Interviewer: The target is a bacterial Activator of Hsp90 ATPase homologue 1/2-like C-terminal domain-containing protein.

Target sequence: MTPERIRNVTHHVVVNAPIERAFAVFTEQFGAFKPREHNLLAVPIAETVFEPQVGGHIYDRGIDGSICRWARVLAYEPPHRVVFSWDIGPTWQLETDQSKTSEVEVRFTPEDGRRTRVDLEHRHLERHGPGWRSVADGVDGDAGWPLYLGRYLALFNDGGSR

Starting minibinder sequence: SLSEKEIKKIILEILVEMIKTANKMRIEVQEKIKKDPGNKELQKELNILFKIANALSYMYWLVEQ

Modelled complex:
């Protein structure tokens, strides 16, 4: 028996900020870098909220008050680690069966006291079932995690890191 | 004469209606995919509609700034 190949998606950036600032921006200003064009609601997103505790969600609230809870916070270890689920399946619909969701780990490591390395790893993508490779391709592509991390990085370039 | 704020409001309202239209079409395609999983033409339609809705949503964000 040959085990099915698994595929993890990994990306990183280095930001010009100490670890506490890098973590706080990621978890408290998530809506500032989450691409608004990635939208499962019928209306524009008014805000994206990251609830900073285990059992919290990452959710979008539409301008009409509608809610899309697309992630569950699975670990919250400031200032160095957060894990959340990815509840969006290959048909761009929410998955309510938690056994069919993947996981995103974000780790924060000091580089040199003024900079922080942020490593993102998206694991267990095969749990989405048939079509899981399209989810992997999507989050690994230019419009996926690189876009999130690029916009996140840009938050530290305007006016310097303090 | 319209102020910058009034022009932005009008443009945002137009973008909301375009986004609603694109997303209504997307949701209808997603419902069809539930009934016919693995249909490559439906998946192609879904991808196109997401690209359009994503572009409109980005424009909304730019104007709202």
């Amino acid at each position: 028996m040959t085990p099915e190949r698994i595929r993890n998606v990994t990306h990183h950036v280095v930001v010009n900020a100490p670890i506490e600032r890098a973590f706080a921006v990621f978890t408290e200003q998530f809506g500032a870098f989450k691409p608004r064009e990635h939208n499962l609601l019928a209306v524009p997103i008014a805000e994206t909220v990251f609830e900073p505790q285990v059992g919290g969600h990452i959710y979008d609230r539409g301008i009409d008050g509608s809610i899309c809870r697309w992630a569950r916070v699975l670990a919250y270890e400031p200032p160095h680690r957060v894990v959340f689920s990815w509840d969006i399946g290959p048909t761009w619909q929410l998955e309510t069966d938690q056994s069919k969701t993947s996981e995103v780990e974000v780790r924060f490591t000091p580089e040199d006291g003024r900079r922080t390395r942020v490593d993102l790893e998206h694991r267990h993508l095969e749990r989405h079932g048939p079509g899981w490779r399209s989810v992997a391709d999507g989050v690994d592509g230019d419009a996926g995690w690189p876009l999130y991390l690029g916009r996140y990085l840009a938050l530290f370039n305007d006016g310097g890191s303090r | 004469s319209l102020s910058e704020k009034e022009i932005k409001k009008i443009i945002l309202e137009i973008l909301v209606e375009m986004i609603k239209t694109a997303n209504k079409m997307r949701i209808e395609v997603q419902e069809k995919i539930k009934k016919d999983p693995g249909n490559k033409e439906l998946q192609k339609e879904l991808n196109i509609l997401f690209k359009i809705a994503n572009a409109l949503s980005y424009m909304y964000w730019l104007v709202e700034q």

Designer: All structures and binding changes here are computed, not measured, and reflect how a structure prediction model rates each variant's interface.

Interviewer: What happens with Tyr60→Arg? That tyrosine, in the binder's second helix, rests against the target's Pro44.

Designer: Predicted affinity decreases, and the binder has no reliable placement on the target. Aromatic rings pair well with proline, and a flexible, charged arginine is probably a poor substitute. The starting design remains the reference.

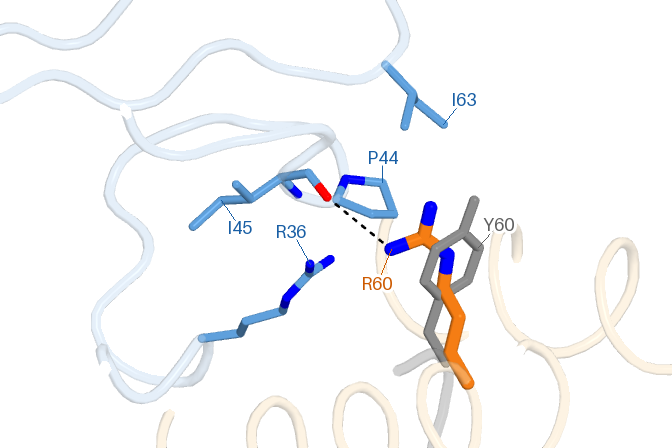
Tyr60→Arg near the target's Arg36, Pro44, Ile45 and Ile63, with the old side chain gray, the new one orange and target residues blue. Throughout, dashed lines are the polar contacts of just the one model drawn; the text counts only contacts that most of the models share.

Interviewer: And Asn23→His, in the first helix? The asparagine touches the target's Ala42 and hydrogen-bonds to the backbone of Leu41 and Ala42.

Designer: Predicted affinity rises sharply, making this the reference. His23 still touches Ala42 but gives up those bonds. Elsewhere, the binder's Gln43, Asn47 and Ser57 gain hydrogen bonds to the target's Pro90 backbone, Trp92 and Asn39, respectively, while Val16 and Arg26 lose some contact. The ring may seat the binder so that its second helix engages better.

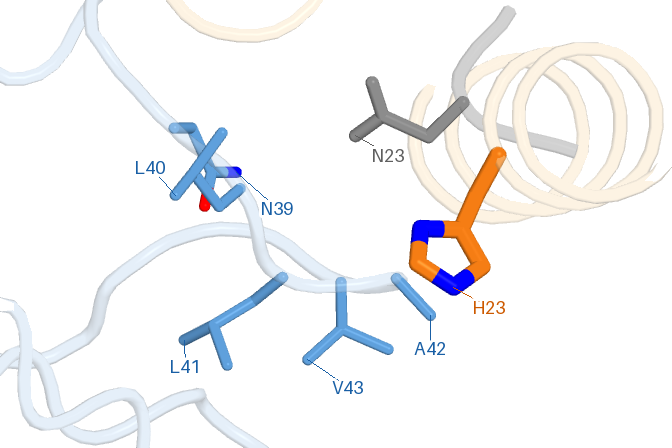
Asn23→His beside target residues Asn39 through Val43.

Interviewer: What about Lys34→Glu, where the first-helix lysine only grazes the target's Gln93?

Designer: Predicted affinity is essentially unchanged, so the reference stays. Glutamate is just as marginal a neighbor for Gln93, which suggests charge matters little here.

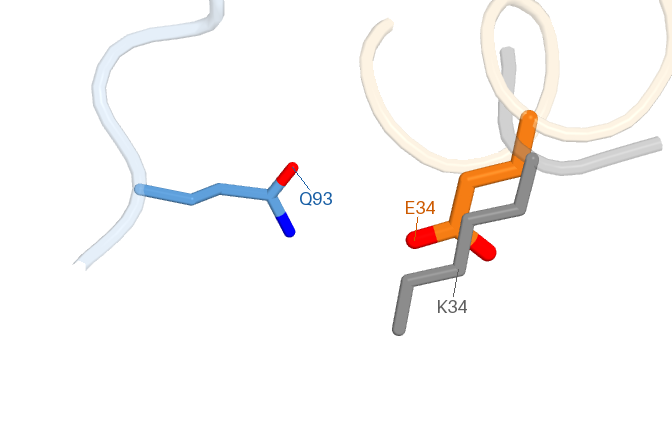
Lys34→Glu with the target's Gln93.

Interviewer: Leu46, in the second helix, lies against the target's Thr91 and Trp92. How does Leu46→Tyr fare?

Designer: It is predicted to bind much more weakly and is dropped. No dependable complex emerges, but tyrosine's length and polar hydroxyl may be hard to accommodate where leucine offers a compact nonpolar surface.

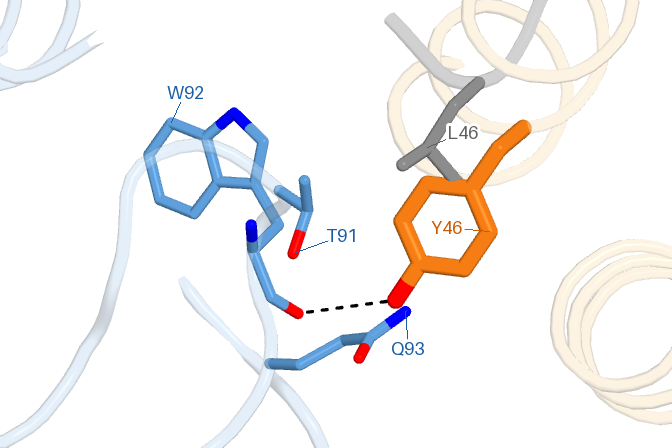
Leu46→Tyr near the target's Thr91, Trp92 and Gln93.

Interviewer: Take Ile19→Val/Lys20→Ala, in the first helix. Both original residues touch the target's Val43, and Ile19 also meets Pro44.

Designer: Predicted affinity falls steeply, and the binder's position becomes uncertain. Shortening both side chains probably uncovers that nonpolar patch, though their effects can't be separated. Neither edit is kept.

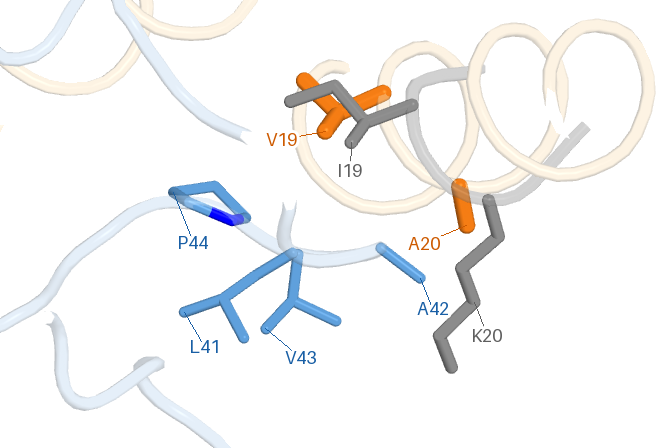
Ile19→Val/Lys20→Ala opposite the target's Leu41, Ala42, Val43 and Pro44.

Interviewer: What does Ser57→Gln do? This second-helix serine touches the target's Glu37 and hydrogen-bonds to Asn39.

Designer: Predicted affinity decreases, so serine stays. Glutamine preserves both interactions and also leans against Asn39, so the contacts don't explain the loss. Its long side chain may have to adopt an awkward shape.

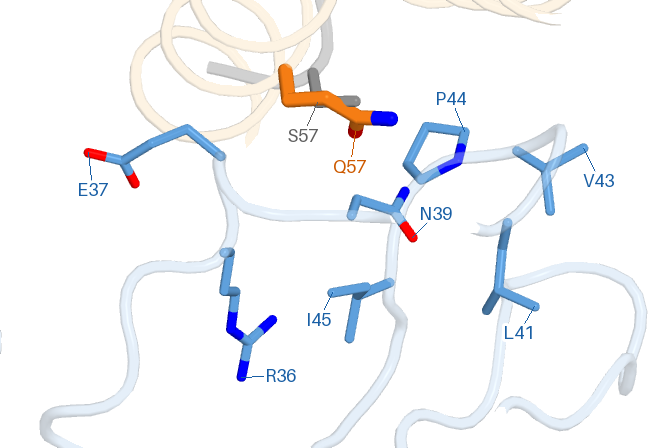
Ser57→Gln with nearby target residues, including Arg36, Glu37 and Asn39.

Interviewer: And His23→Gln/Ser57→Ala? His23 meets the target's Ala42, while Ser57 has its Glu37 contact and Asn39 bond.

Designer: The pair is predicted to bind far more weakly, with no trustworthy arrangement of the complex. It removes both the histidine ring and serine's hydrogen-bonding hydroxyl, and either could be responsible. The reference holds.

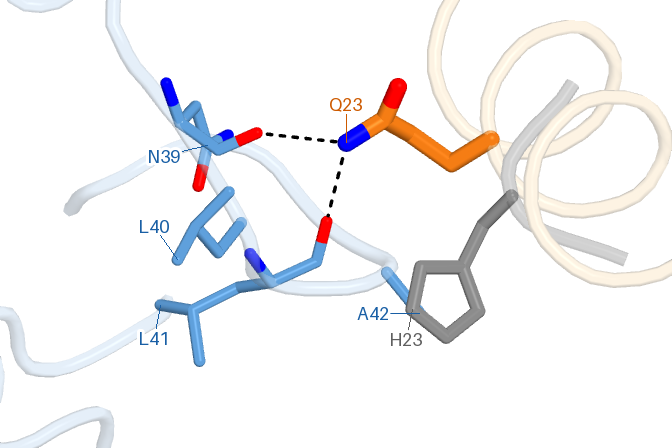
His23→Gln beside the target's Asn39, Leu40, Leu41 and Ala42.

Interviewer: How about Tyr60→Leu, at the contact with the target's Pro44?

Designer: There is a large fall in predicted affinity, and tyrosine is retained. Leucine still reaches Pro44, and the binder's Arg26 and Ile27 gain contacts with the target's Leu41 and Ala42. However, Ile19 leaves the target's Val43, and the binder's Gln43 and Asn47 lose their bonds to Pro90 and Trp92. The tyrosine may help set the angle of the whole binder.

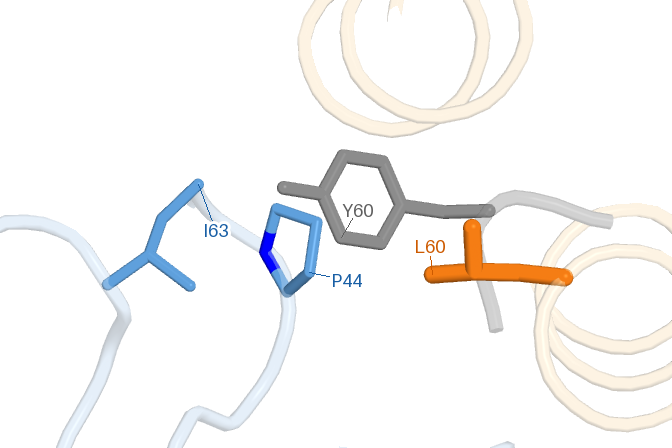
Tyr60→Leu with the target's Pro44 and Ile63.

Interviewer: What does Tyr60→Arg do at that Pro44 contact now that the reference carries His23?

Designer: Predicted affinity decreases greatly, and again the binder can't be placed with confidence. His23 apparently doesn't compensate for exchanging the ring for a charged chain, so Tyr60 stays.

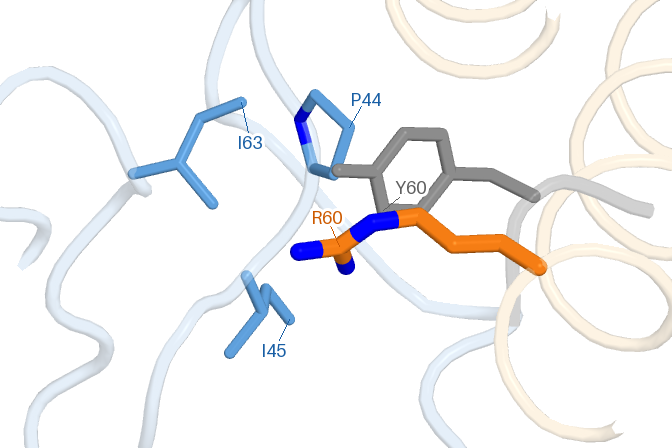
Tyr60→Arg near the target's Pro44, Ile45 and Ile63.

Interviewer: The binder's Gln43, in the second helix, hydrogen-bonds to the backbone of the target's Pro90. What comes of Gln43→Leu?

Designer: Predicted affinity holds about level, and the reference is unchanged. Leucine can't form that bond and makes no lasting contact with the target, so the bond seems dispensable.

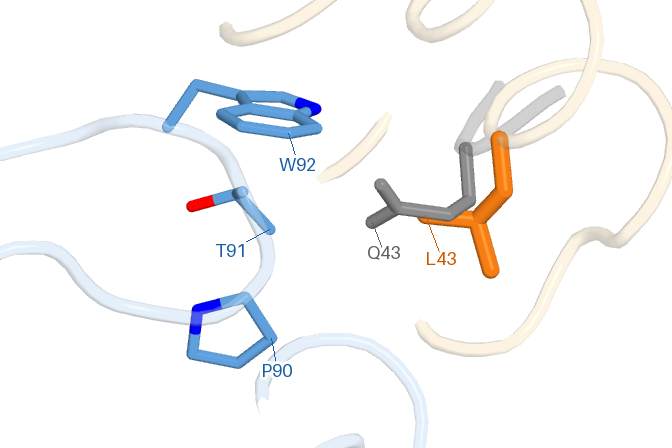
Gln43→Leu near the target's Pro90, Thr91 and Trp92.

Interviewer: Consider Gln30→Asn/Lys34→Phe, in the first helix. Gln30 bonds to the backbone of the target's Thr91 and Trp92 and touches Gln93, which Lys34 brushes.

Designer: The variant is predicted to bind about as tightly as the reference and isn't adopted. Asn30 keeps the Thr91 bond and trades the Trp92 bond for one to Gln93, while Phe34 finds no regular partner. The binder's Arg26 switches its backbone bond from the target's Leu40 to Trp92, and Asn54 picks up the target's His38. These exchanges may roughly cancel.

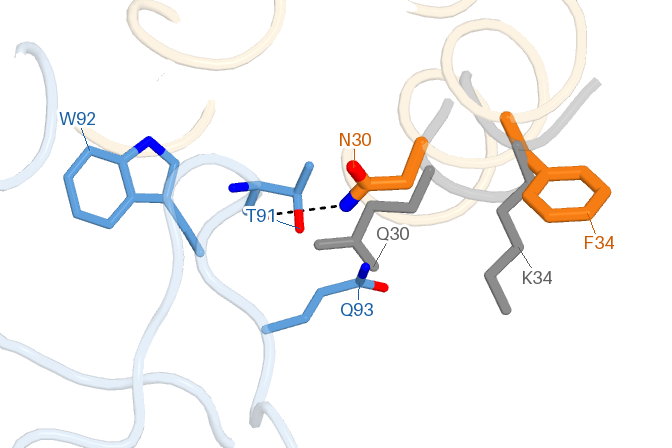
Gln30→Asn/Lys34→Phe beside the target's Thr91, Trp92 and Gln93.

Interviewer: And Val16→Phe/Tyr58→Arg? Val16, in the first helix, touches the target's Pro44, and Tyr58, in the second, lies against Glu37.

Designer: Predicted affinity falls a long way, no convincing complex forms, and both edits are discarded. Arginine might seem a natural partner for glutamate, but it sacrifices a broad ring, and phenylalanine may crowd Pro44. Which matters more is unresolved.

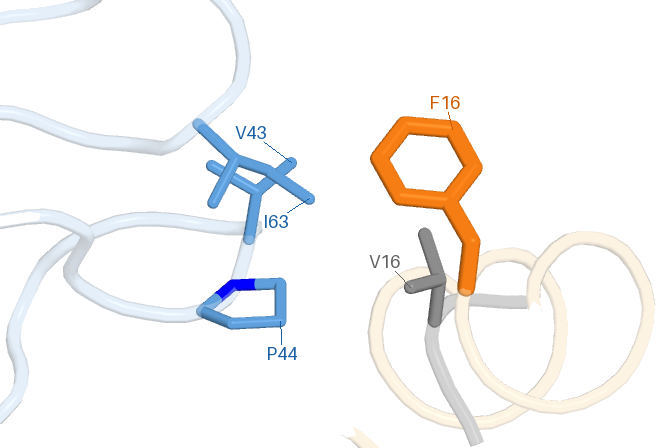
Val16→Phe near the target's Val43, Pro44 and Ile63.

Interviewer: What about Ser57→Asn, where serine touches the target's Glu37 and bonds to Asn39?

Designer: Predicted affinity increases, and this becomes the reference. Asn57 keeps both interactions and adds close contact with Asn39, although the binder's Gln43 loses its Pro90 bond. Glutamine reaches the same partners with the opposite result, so length is the likely difference: asparagine, one carbon shorter, may fit without strain.

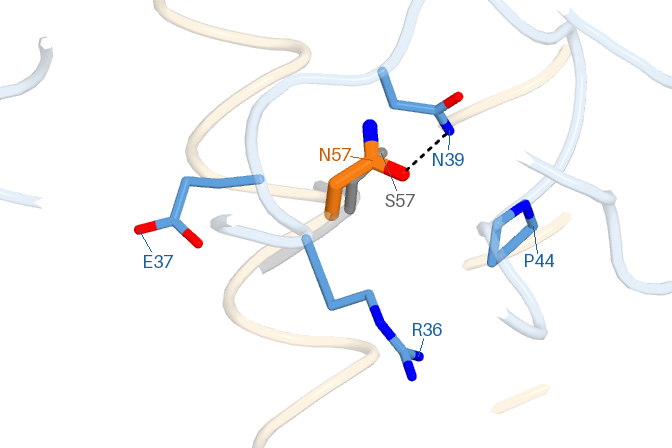
Ser57→Asn with the target's Arg36, Glu37, Asn39 and Pro44.

Interviewer: How does Arg26→Met/Asn54→Ile turn out? Arg26, in the first helix, bonds to the backbone of the target's Leu40, and Asn54, in the second, touches Glu37.

Designer: It is predicted to bind more tightly, so both edits enter the reference. Met26 gives up the Leu40 bond and settles against the target's Trp92. Ile54 touches Glu37 and His38, and the binder's Gln43 regains its Pro90 bond. Burying more nonpolar surface probably helps, but neither edit can take the credit alone.

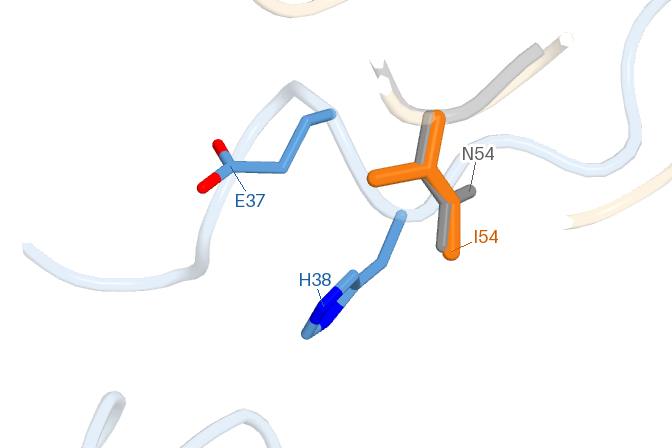
Asn54→Ile beside the target's Glu37 and His38.

Interviewer: And Lys34→His, at that glancing contact with the target's Gln93?

Designer: Predicted affinity hardly moves, and lysine stays. Histidine has no persistent contact with the target. Like the earlier edits here, this suggests the position lies outside the working interface.

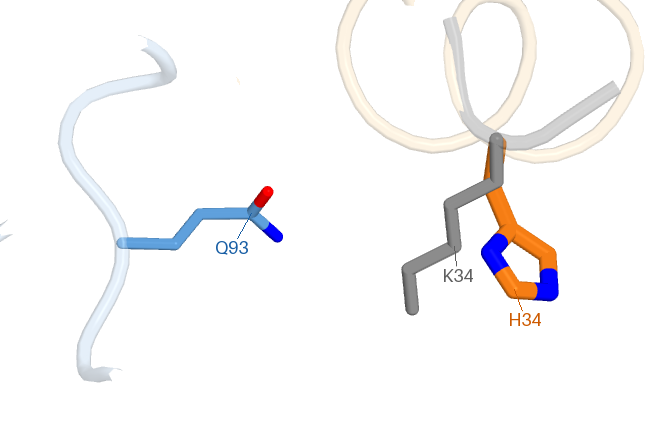
Lys34→His with the target's Gln93.

Interviewer: What happens with Leu46→Ile, where leucine meets the target's Thr91 and Trp92?

Designer: Predicted affinity stays much the same, as does the reference. Ile46 holds Thr91 but lets go of Trp92. The binder's Ile27 now touches the target's Gln93, and Gln30 shifts its bond from Thr91's backbone to its side chain. Small adjustments seem to absorb a change of shape at equal size.

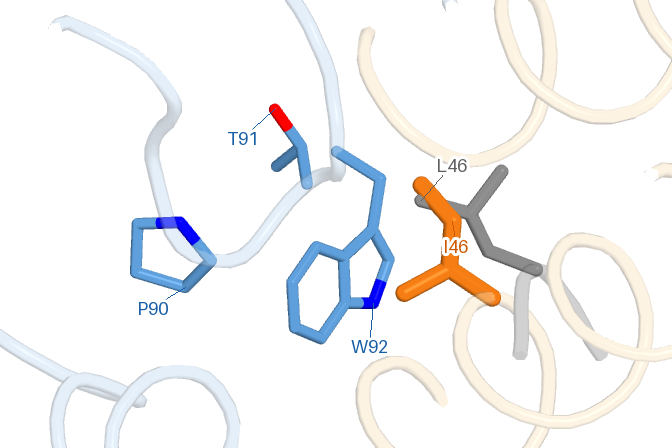
Leu46→Ile near the target's Pro90, Thr91 and Trp92.

Interviewer: Then Leu46→Phe/Tyr60→Asn, changing that Thr91 and Trp92 contact along with the one at the target's Pro44?

Designer: Predicted affinity falls, and neither edit is carried forward. Phe46 touches only Trp92, while Asn60 still meets Pro44. The binder's Met26 and Asn47 lose Trp92, and its Gln43 loses Pro90. New contacts from Val16 to the target's Ile63 and from Gln30 to Gln93 apparently don't compensate. Added bulk at 46 or the missing ring at 60 could be shifting the binder.

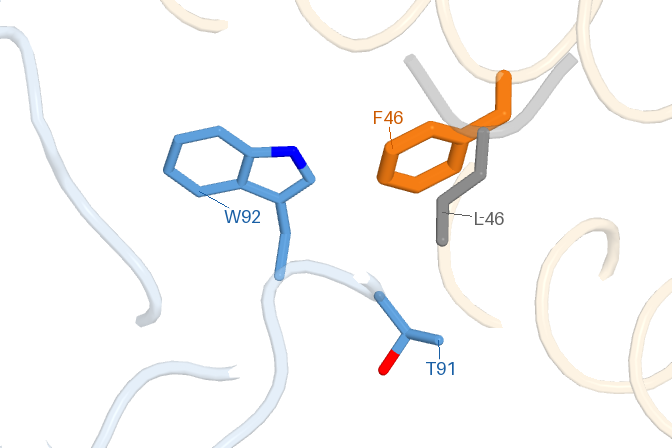
Leu46→Phe beside the target's Thr91 and Trp92.

Interviewer: What about Lys20→Tyr, where the lysine lies along the target's Val43?

Designer: There is no appreciable change in predicted affinity, so lysine is kept. Tyrosine rests on the target's Ala42 instead, plausibly exchanging one modest contact for another.

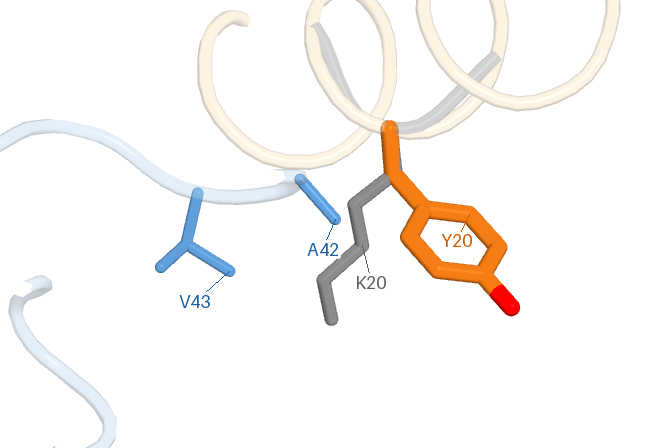
Lys20→Tyr with the target's Ala42 and Val43.

Interviewer: Which design comes out best overall?

Designer: The one carrying Asn23→His/Arg26→Met/Asn54→Ile/Ser57→Asn. It has a confidently modelled interface and is predicted to bind far more tightly than the start.

Final sequence: SLSEKEIKKIILEILVEMIKTAHKMMIEVQEKIKKDPGNKELQKELNILFKIAIALNYMYWLVEQ

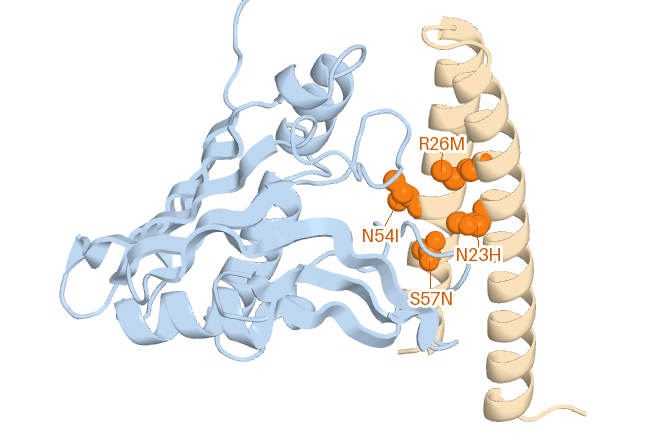
The final complex, with the target pale blue, the binder pale orange and side chains that differ from the start shown as orange spheres.

Interviewer: What does this target want from a binder?

Designer: The predictions favor two helices that cover the target's loops at Arg36 to Pro44 and Pro90 to Gln93.

On the first loop, they favor histidine at binder position 23, against Leu41 and Ala42, and tyrosine at 60, against Pro44. Position 57 does best with a short amide that hydrogen-bonds to Asn39. The binder's Val16, Ile19 and Lys20 cover the target's Val43 and Pro44, while Tyr58 meets Glu37. Trp61 and Glu64 engage the target's Arg36, the latter through a salt bridge, though neither is tested.

On the second loop, they favor a medium-sized aliphatic residue at binder position 46, either leucine or isoleucine. The binder's Phe50 and Asn47 also meet the target's Trp92, and a side-chain amide at 30 bonds to Thr91. Nonpolar residues at 26, facing Trp92, and 54, facing Glu37 and His38, are favored as a pair. Binder positions 20, 34 and 43 tolerate the single edits tried.

The predictions argue against replacing Tyr60, putting tyrosine at 46 or glutamine at 57, shortening 19 and 20 together, and combining Phe16 with Arg58 or Gln23 with Ala57. Overall, they favor side chains that fit these loops closely, even at the cost of a backbone hydrogen bond.